# Fitting a nanobody to the helices of a DUF4406 protein

How do you grip a surface that is both greasy and charged? The target here, a DUF4406 domain-containing protein from Bacteroidia, presents a mostly helical site where tryptophan, isoleucine and methionine sit among arginines and acidic residues. A binder has to cover the hydrophobic side chains without stranding a charge away from water.

Target sequence: MIIYLSGITPDTDLKEIDRLKSHIMELGYTIFNPEDKSFNQLSWAENLQNRLGFLSSSNAIYMLPNWRDSIMARIELTAAMSDKIPACFSLEDINKLITTLDG

The binder is a 119-residue nanobody, starting from this sequence: QVQLQESGGGLVQAGGSLRLSCAASGSISEDDDLGWYRQAPGKLRELVAAIIIKTDLVYADSVKGRFTISRDNAKNTVYLQMNSLKAEDTAVYYCNAADFGEEEPPVYWGQGTQVTVSS

A model of the two together, with the target as the first chain:
């Protein structure tokens, strides 16, 4: 199960990211951080299109708390809903998603 | 509940222009994110243009300077003006609205309108 991380902003608390990663990895799942695949030589729009490609192969999207302030995260959430990729806004949502997907 | 309906698609020669319209059957808030996406056969759906976070305009690099997204709140309608059309603009174009102010954010899509650009 691949969980796509969305909503990284300058205000993002890196300690919260580390805790989220640890929790998800303890569940045996993979976190995909699209910032790891951003390229400086590509435009913002090109990087977005690449991100949407990775999102389409993911099983869930995790929206970080400041996602409403992020143009890219809003577009990512729109695409996830169109592709019927479940959206999670908390660790509780991750736990509920696990129960739903096992069903 | 909002229903979106695209119109204005069709066959056009390269270099020509089309104006796509997206009429909403319910209220679209001024705070809604609005967009146009397109999908060519065998390709992923890609963002063409969007109005996000009030008035921030976003365009794909391939359409910058040629396409303009706009809205008419009085008519509950979103537009995509497409100028200097190229063969690679051929796709089904989809209108989108998203209300991210809601606790359960609804996202709405139209059924699509075909745009075909011939040489």
């Amino acid at each position: 199960m691949i969980i796509y991380l969305s909503g990284i902003t300058p205000d993002t608390d890196l300690k919260e990211i580390d805790r989220l990663k640890s929790h998800i990895m303890e569940l045996g799942y993979t976190i995909f951080n699209p910032e790891d695949k951003s390229f400086n030589q590509l435009s913002w729009a090109e990087n977005l299109q690449n991100r949407l490609g990775f999102l389409s192969s993911s099983n869930a999207i995790y929206m970080l708390p400041n996602w409403r302030d992020s143009i890219m995260a809003r577009i990512e959430l729109t695409a996830a809903m169109s592709d019927k990729i479940p959206a999670c806004f908390s660790l509780e949502d991750i736990n509920k998603l696990i129960t739903t997907l096992d069903g | 509940q909002v229903q979106l309906q695209e119109s204005g698609g069709g066959l056009v020669q390269a270099g020509g222009s089309l104006r796509l319209s997206c009429a909403a059957s319910g209220s679209i808030s001024e705070d809604d994110d609005l967009g146009w996406y397109r999908q060519a056969p065998g390709k992923l759906r890609e963002l063409v243009a969007a109005i996000i976070i009030k008035t921030d305009l976003v365009y794909a690099d391939s359409v910058k300077g040629r396409f303009t997204i706009s809205r008419d709140n009085a008519k509950n309608t979103v537009y995509l003006q497409m100028n200097s059309l190229k063969a690679e603009d051929t796709a089904v174009y989809y209108c989108n609205a998203a209300d991210f102010g809601e606790e359960e954010p609804p996202v709405y899509w139209g059924q699509g309108t075909q745009v075909t650009v011939s040489s």

All structures and outcomes here are model predictions, untested by experiment. Residues are numbered sequentially along each chain, without an antibody numbering scheme.

The nanobody initially uses all three binding loops. Asp33 in CDR1 pairs with the target's Arg74, CDR2 lies over the target's Trp44, Ile71 and Ile75, and CDR3 reaches from its Trp67 to its Met81. Framework residues contribute too. Each variant is compared with the parent sequence, meaning the best design up to that point.

## 1. Valine in place of Ala98

This CDR3 variant looks like neither a better nor a worse binder than the parent sequence in the prediction. Alanine only grazes the target's Thr78, while the larger valine rests against it. Elsewhere, the hydrogen bond to the target's Ser82 passes from the binder's Arg45 to its Trp109, and its Pro105 loses touch with the target's Met81. Gains and losses may simply cancel, and Ala98 stays.

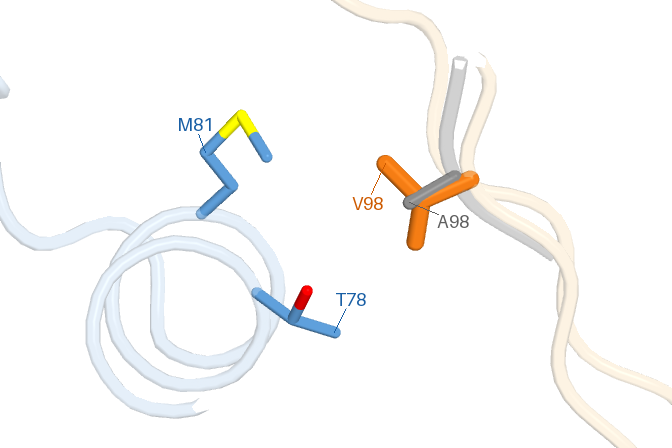
Valine in place of Ala98, with the old side chain in gray, the new one in orange and the target's Thr78 and Met81 in blue. The close-ups each come from a single predicted structure, whose polar contacts are dashed; the description keeps to bonds found in a majority of the models.

## 2. Histidine in place of Pro105

This CDR3 variant is predicted to be a stronger binder than the parent sequence. Proline lies against the target's Met81, whereas histidine meets the target's Trp67 and Phe89 and hydrogen-bonds to its Arg68. A flat ring with polar nitrogens plausibly suits this mix of aromatic and polar neighbors.

The binder's Val107 also gains contact with the target's Thr78, although its Arg45 and Glu102 lose hydrogen bonds to the target's Ser82 and Arg68, respectively. His105 joins the parent sequence.

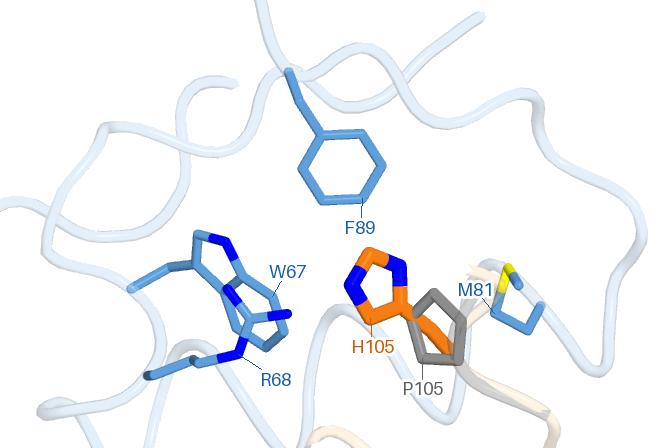
Histidine in place of Pro105, with the target's Trp67, Arg68, Met81 and Phe89.

## 3. Asparagine in place of Asp56

Modelled in complex with the target, this CDR2 variant is seemingly a stronger binder. Both side chains sit against the target's Ile71, so the contacts don't explain the gain. One possibility is that a neutral amide is easier than a charged carboxylate to shield from water beside a hydrophobic residue. Asn56 is carried forward alongside His105.

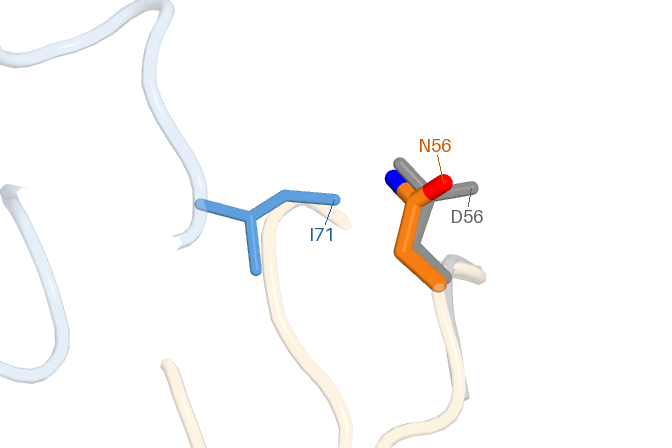
Asparagine in place of Asp56, beside the target's Ile71.

## 4. Phenylalanine in place of Asp33

On the prediction, I'd call this CDR1 substitution a heavy loser for binding. Aspartate forms a salt bridge with the target's Arg74, and with phenylalanine the model cannot place the nanobody reliably. Lost charge pairing, added bulk or both could be responsible. The parent sequence keeps Asp33.

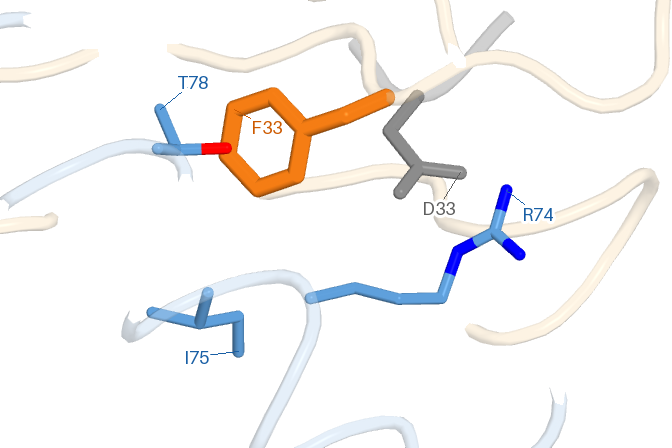
Phenylalanine in place of Asp33, laid onto the parent's pose, with the target's Arg74, Ile75 and Thr78.

## 5. Threonine in place of Asp33

The threonine variant looks like a far worse binder than the parent sequence in the model. Again, no trustworthy complex emerges. Threonine is small and polar, so bulk alone is an unlikely explanation at this position. Its hydroxyl cannot reproduce aspartate's salt bridge to the target's Arg74, and the substitution is dropped.

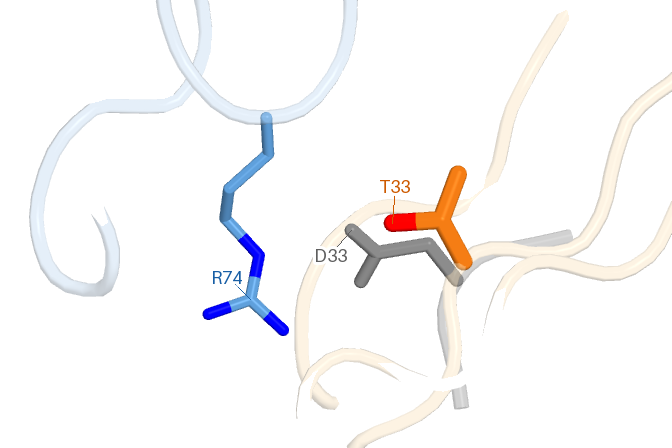
Threonine in place of Asp33, laid onto the parent's pose, with the target's Arg74.

## 6. Glycine in place of Ile53

This CDR2 variant is predicted to be no different from the parent sequence in binding. Isoleucine leans on the target's Asp69 and Arg74, while glycine just brushes Arg74. The binder's Asp31 gains a backbone hydrogen bond to that arginine. Either this compensates or the isoleucine contributes little to begin with. With no gain, Ile53 stays.

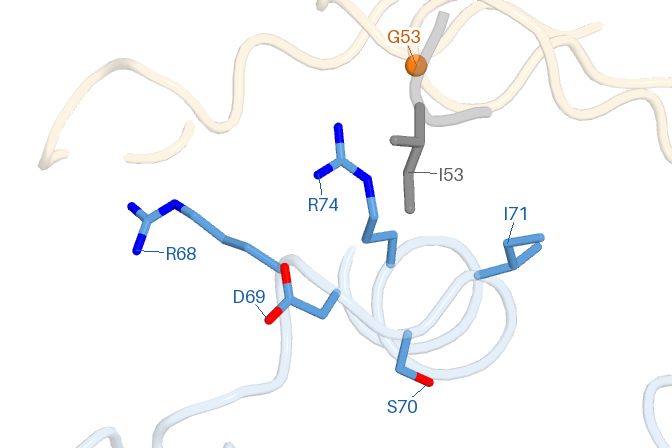
Glycine in place of Ile53, with the target's Arg68, Asp69, Ser70, Ile71 and Arg74.

## 7. Glutamine in place of Asp33

Modelled with the target, the glutamine variant is seemingly a much weaker binder. The arrangement of the two proteins again becomes uncertain. Glutamine can form hydrogen bonds, but it is longer than aspartate and uncharged. Aromatic, hydroxyl and amide replacements all fare badly, which suggests that the negative charge facing the target's Arg74 is what matters. Asp33 remains.

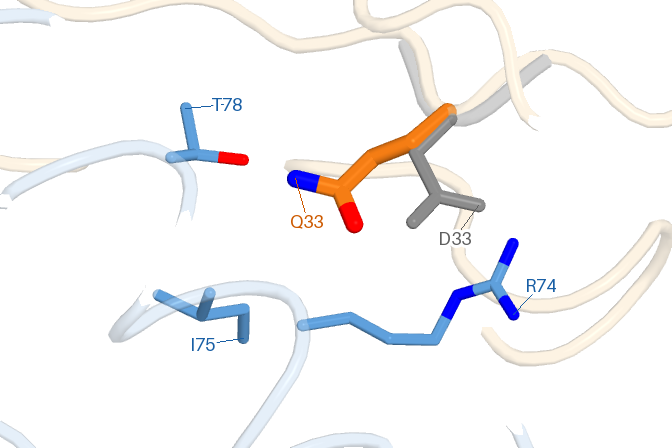
Glutamine in place of Asp33, laid onto the parent's pose, with the target's Arg74, Ile75 and Thr78.

## 8. Glutamate in place of Lys54

I'd call this CDR2 substitution neutral for predicted binding. Neither lysine nor glutamate makes a lasting contact with the target, which probably explains why even a charge reversal passes unnoticed. Belonging to a binding loop does not put a residue in the interface. The parent sequence is unchanged.

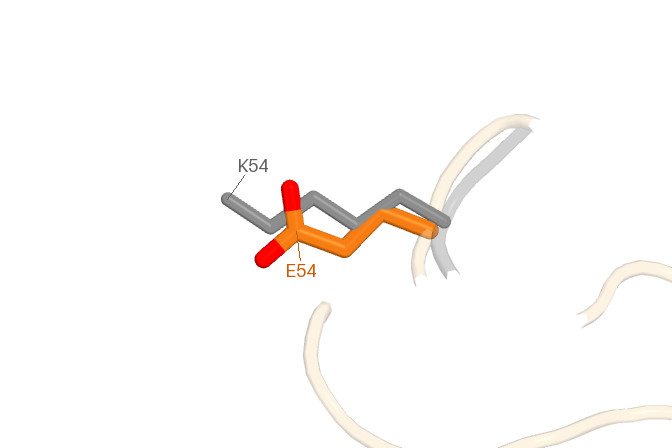
Glutamate in place of Lys54, with no target residue close enough to draw.

## 9. Valine in place of Leu34

In the model, this CDR1 variant looks about as good a binder as the parent sequence. Although they follow Asp33 in the chain, neither leucine nor the shorter valine engages the target steadily. The hydrogen bond to the target's Ser82 moves from the binder's Trp109 to its Arg45, apparently an even trade. Leu34 is retained.

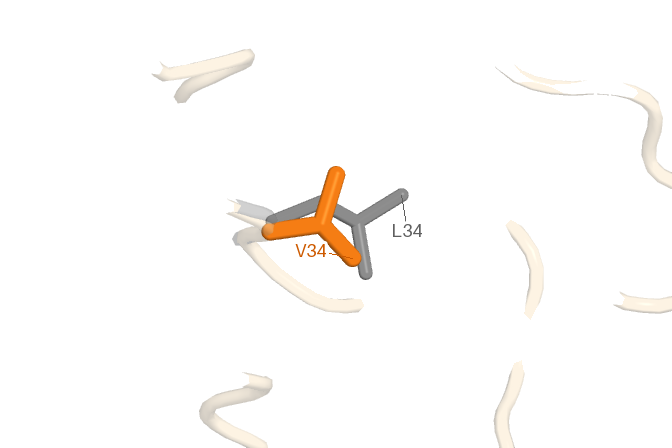
Valine in place of Leu34, with no target residue near enough to show.

## 10. Proline in place of His105

This reversion in CDR3 is predicted to be a weaker binder than the parent sequence. Proline keeps histidine's contact with the target's Trp67 but loses Phe89 and the hydrogen bond to Arg68. The binder's Glu102 regains a backbone hydrogen bond to Arg68, while its Val107 leaves the target's Thr78 and its Trp109 stops hydrogen-bonding to the target's Ser82.

Histidine is thus favored with either aspartate or asparagine at binder position 56, and it stays.

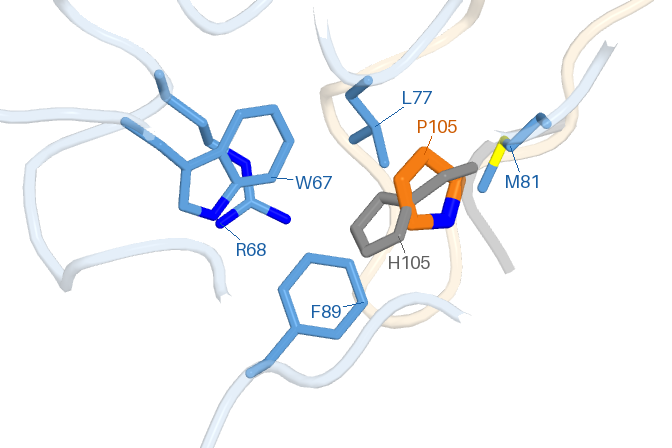
Proline in place of His105, with the target's Trp67, Arg68, Leu77, Met81 and Phe89.

## 11. Arginine in place of Ala98

Modelled against the target, this CDR3 variant is seemingly a far weaker binder. Where alanine scarcely reaches the target's Thr78, arginine presses against Leu77, Thr78 and Met81, hydrogen-bonding to Thr78 and the Leu77 backbone. However, the binder's Phe100 loses its contacts with Leu77 and Thr78 and its backbone hydrogen bond to the target's Arg68.

Valine is tolerated here, so the likely trouble is a long, charged side chain intruding on Phe100's space. New contacts can come at a neighbor's expense. Ala98 stays.

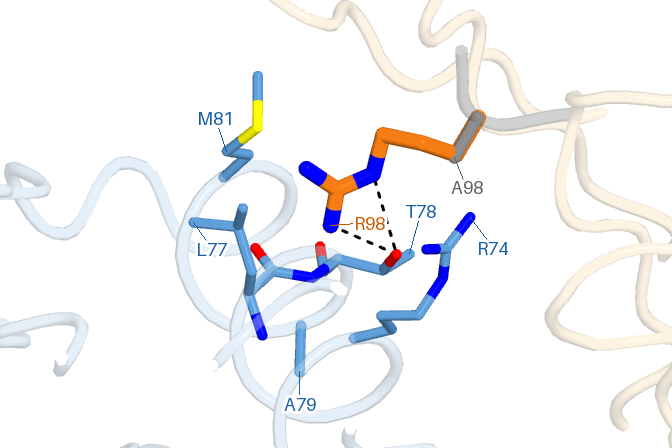
Arginine in place of Ala98, with the target's Arg74, Leu77, Thr78, Ala79 and Met81.

## 12. Arginine in place of Ile53

Going by the model, I'd call this CDR2 substitution neutral for binding. Arginine keeps isoleucine's contacts with the target's Asp69 and Arg74, and adds a salt bridge and a backbone hydrogen bond to Asp69. It also brings a positive charge close to Arg74, which may offset the attraction. Since glycine does about as well, the position may simply be permissive. Ile53 is kept.

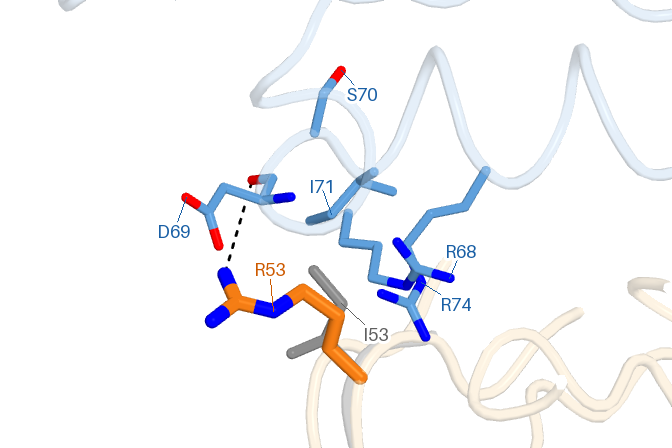
Arginine in place of Ile53, with the target's Arg68, Asp69, Ser70, Ile71 and Arg74.

## 13. Glutamate in place of Ile52

This CDR2 variant looks like a far worse binder than the parent sequence in the prediction. Isoleucine nestles against the target's Ile71, Arg74 and Ile75, whereas glutamate leaves the model without a dependable binding geometry. A nearby arginine might seem to invite an acid, but the flanking isoleucines probably make this a costly place to bury a charge. Ile52 remains.

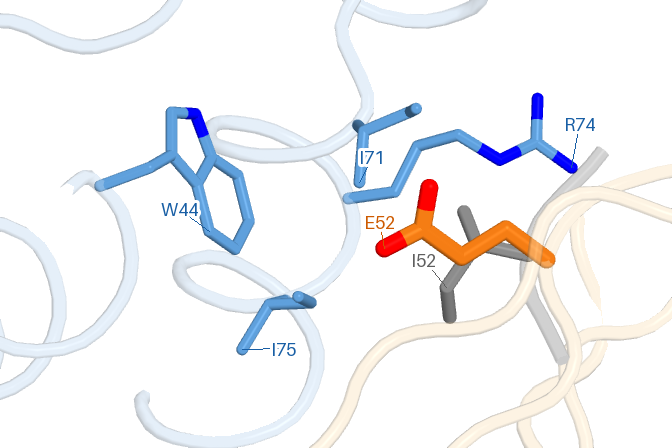
Glutamate in place of Ile52, laid onto the parent's pose, with the target's Trp44, Ile71, Arg74 and Ile75.

## 14. Arginine in place of Pro106

This CDR3 variant is computed to be a stronger binder than the parent sequence. Proline has no persistent target contact, and arginine only skims the target's Met81. Nearby, the binder's Gly101 gains a backbone hydrogen bond to the target's Arg68, and its His105 now also touches Met81.

The benefit may be indirect: proline restricts the backbone, and replacing it could let the loop settle more closely. Arg106 is carried forward.

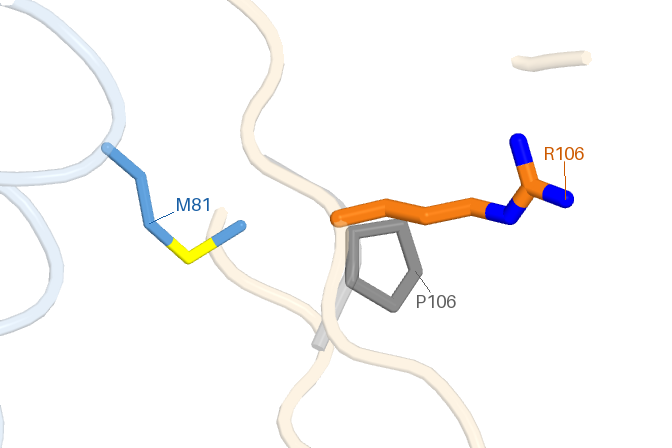
Arginine in place of Pro106, near the target's Met81.

## 15. Threonine in place of Phe100

In the modelled complex, this CDR3 variant is seemingly a much weaker binder. Phenylalanine spans the target's Trp67, Arg74, Leu77 and Thr78. Threonine keeps the Trp67 contact and the backbone hydrogen bond to the target's Arg68, and adds a hydrogen bond to Arg74, but gives up the rest of the packing. The binder's His105 also loses its hydrogen bond to Arg68.

A small polar group apparently cannot replace the ring's broad hydrophobic surface, so Phe100 stays.

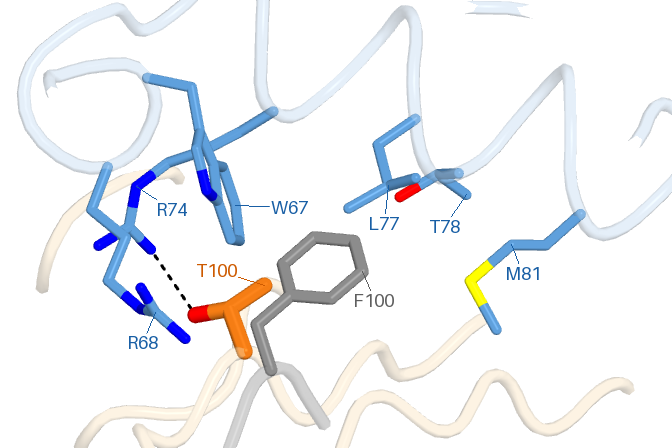
Threonine in place of Phe100, with the target's Trp67, Arg68, Arg74, Leu77, Thr78 and Met81.

## 16. Tyrosine in place of Ile52

I'd call this CDR2 substitution a predicted loser for binding. Tyrosine touches the target's Ile71, Arg74 and Ile75, just as isoleucine does, but the binder's framework residue Leu47 loses contact with Ile75. The larger ring may hold the surfaces apart. The setback is milder than with glutamate, consistent with a spot that prefers a compact hydrophobic residue. Ile52 is kept.

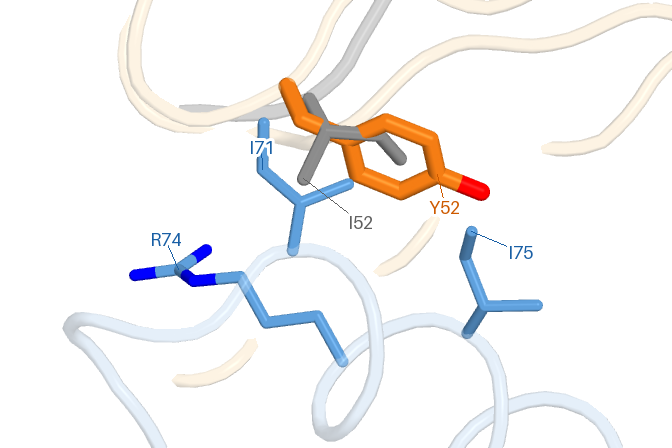
Tyrosine in place of Ile52, with the target's Ile71, Arg74 and Ile75.

## What this target wants

The best design has asparagine in place of Asp56, histidine in place of Pro105 and arginine in place of Pro106. It is predicted to bind far better than the starting nanobody, with a confidently modelled interface.

Final sequence: QVQLQESGGGLVQAGGSLRLSCAASGSISEDDDLGWYRQAPGKLRELVAAIIIKTNLVYADSVKGRFTISRDNAKNTVYLQMNSLKAEDTAVYYCNAADFGEEEHRVYWGQGTQVTVSS

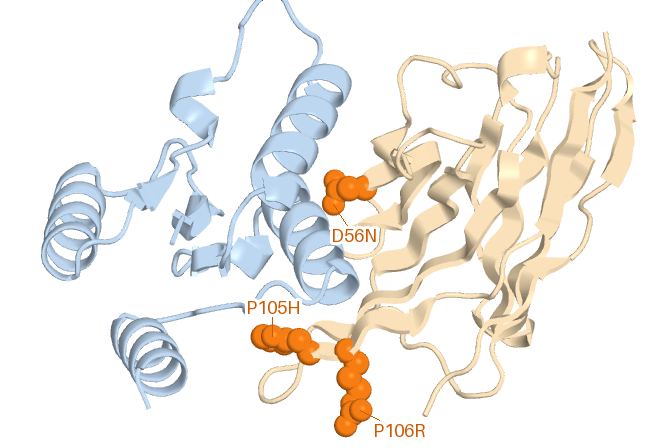
The whole final complex, with the target in pale blue, the binder in pale orange and the side chains that differ from the start as orange spheres.

The predictions favor a binder that surrounds the target's Arg74 with complementary chemistry. Asp33 supplies the negative charge, Ile52 puts a compact hydrophobic side chain against the target's Ile71 and Ile75, and Phe100 lays an aromatic ring across its Trp67, Leu77 and Thr78. These positions appear to carry the interface.

Around them, the model prefers neutral asparagine at binder position 56, histidine at 105 to serve both aromatic and hydrogen-bonding partners, and arginine over proline at 106. Binder positions 34, 53 and 54 tolerate the substitutions tried.

The predictions argue against removing the charge at binder position 33, putting an acid or a bulky ring at 52, or shrinking 100 to a small polar residue. They also favor keeping 98 small, leaving Phe100 room to reach the target.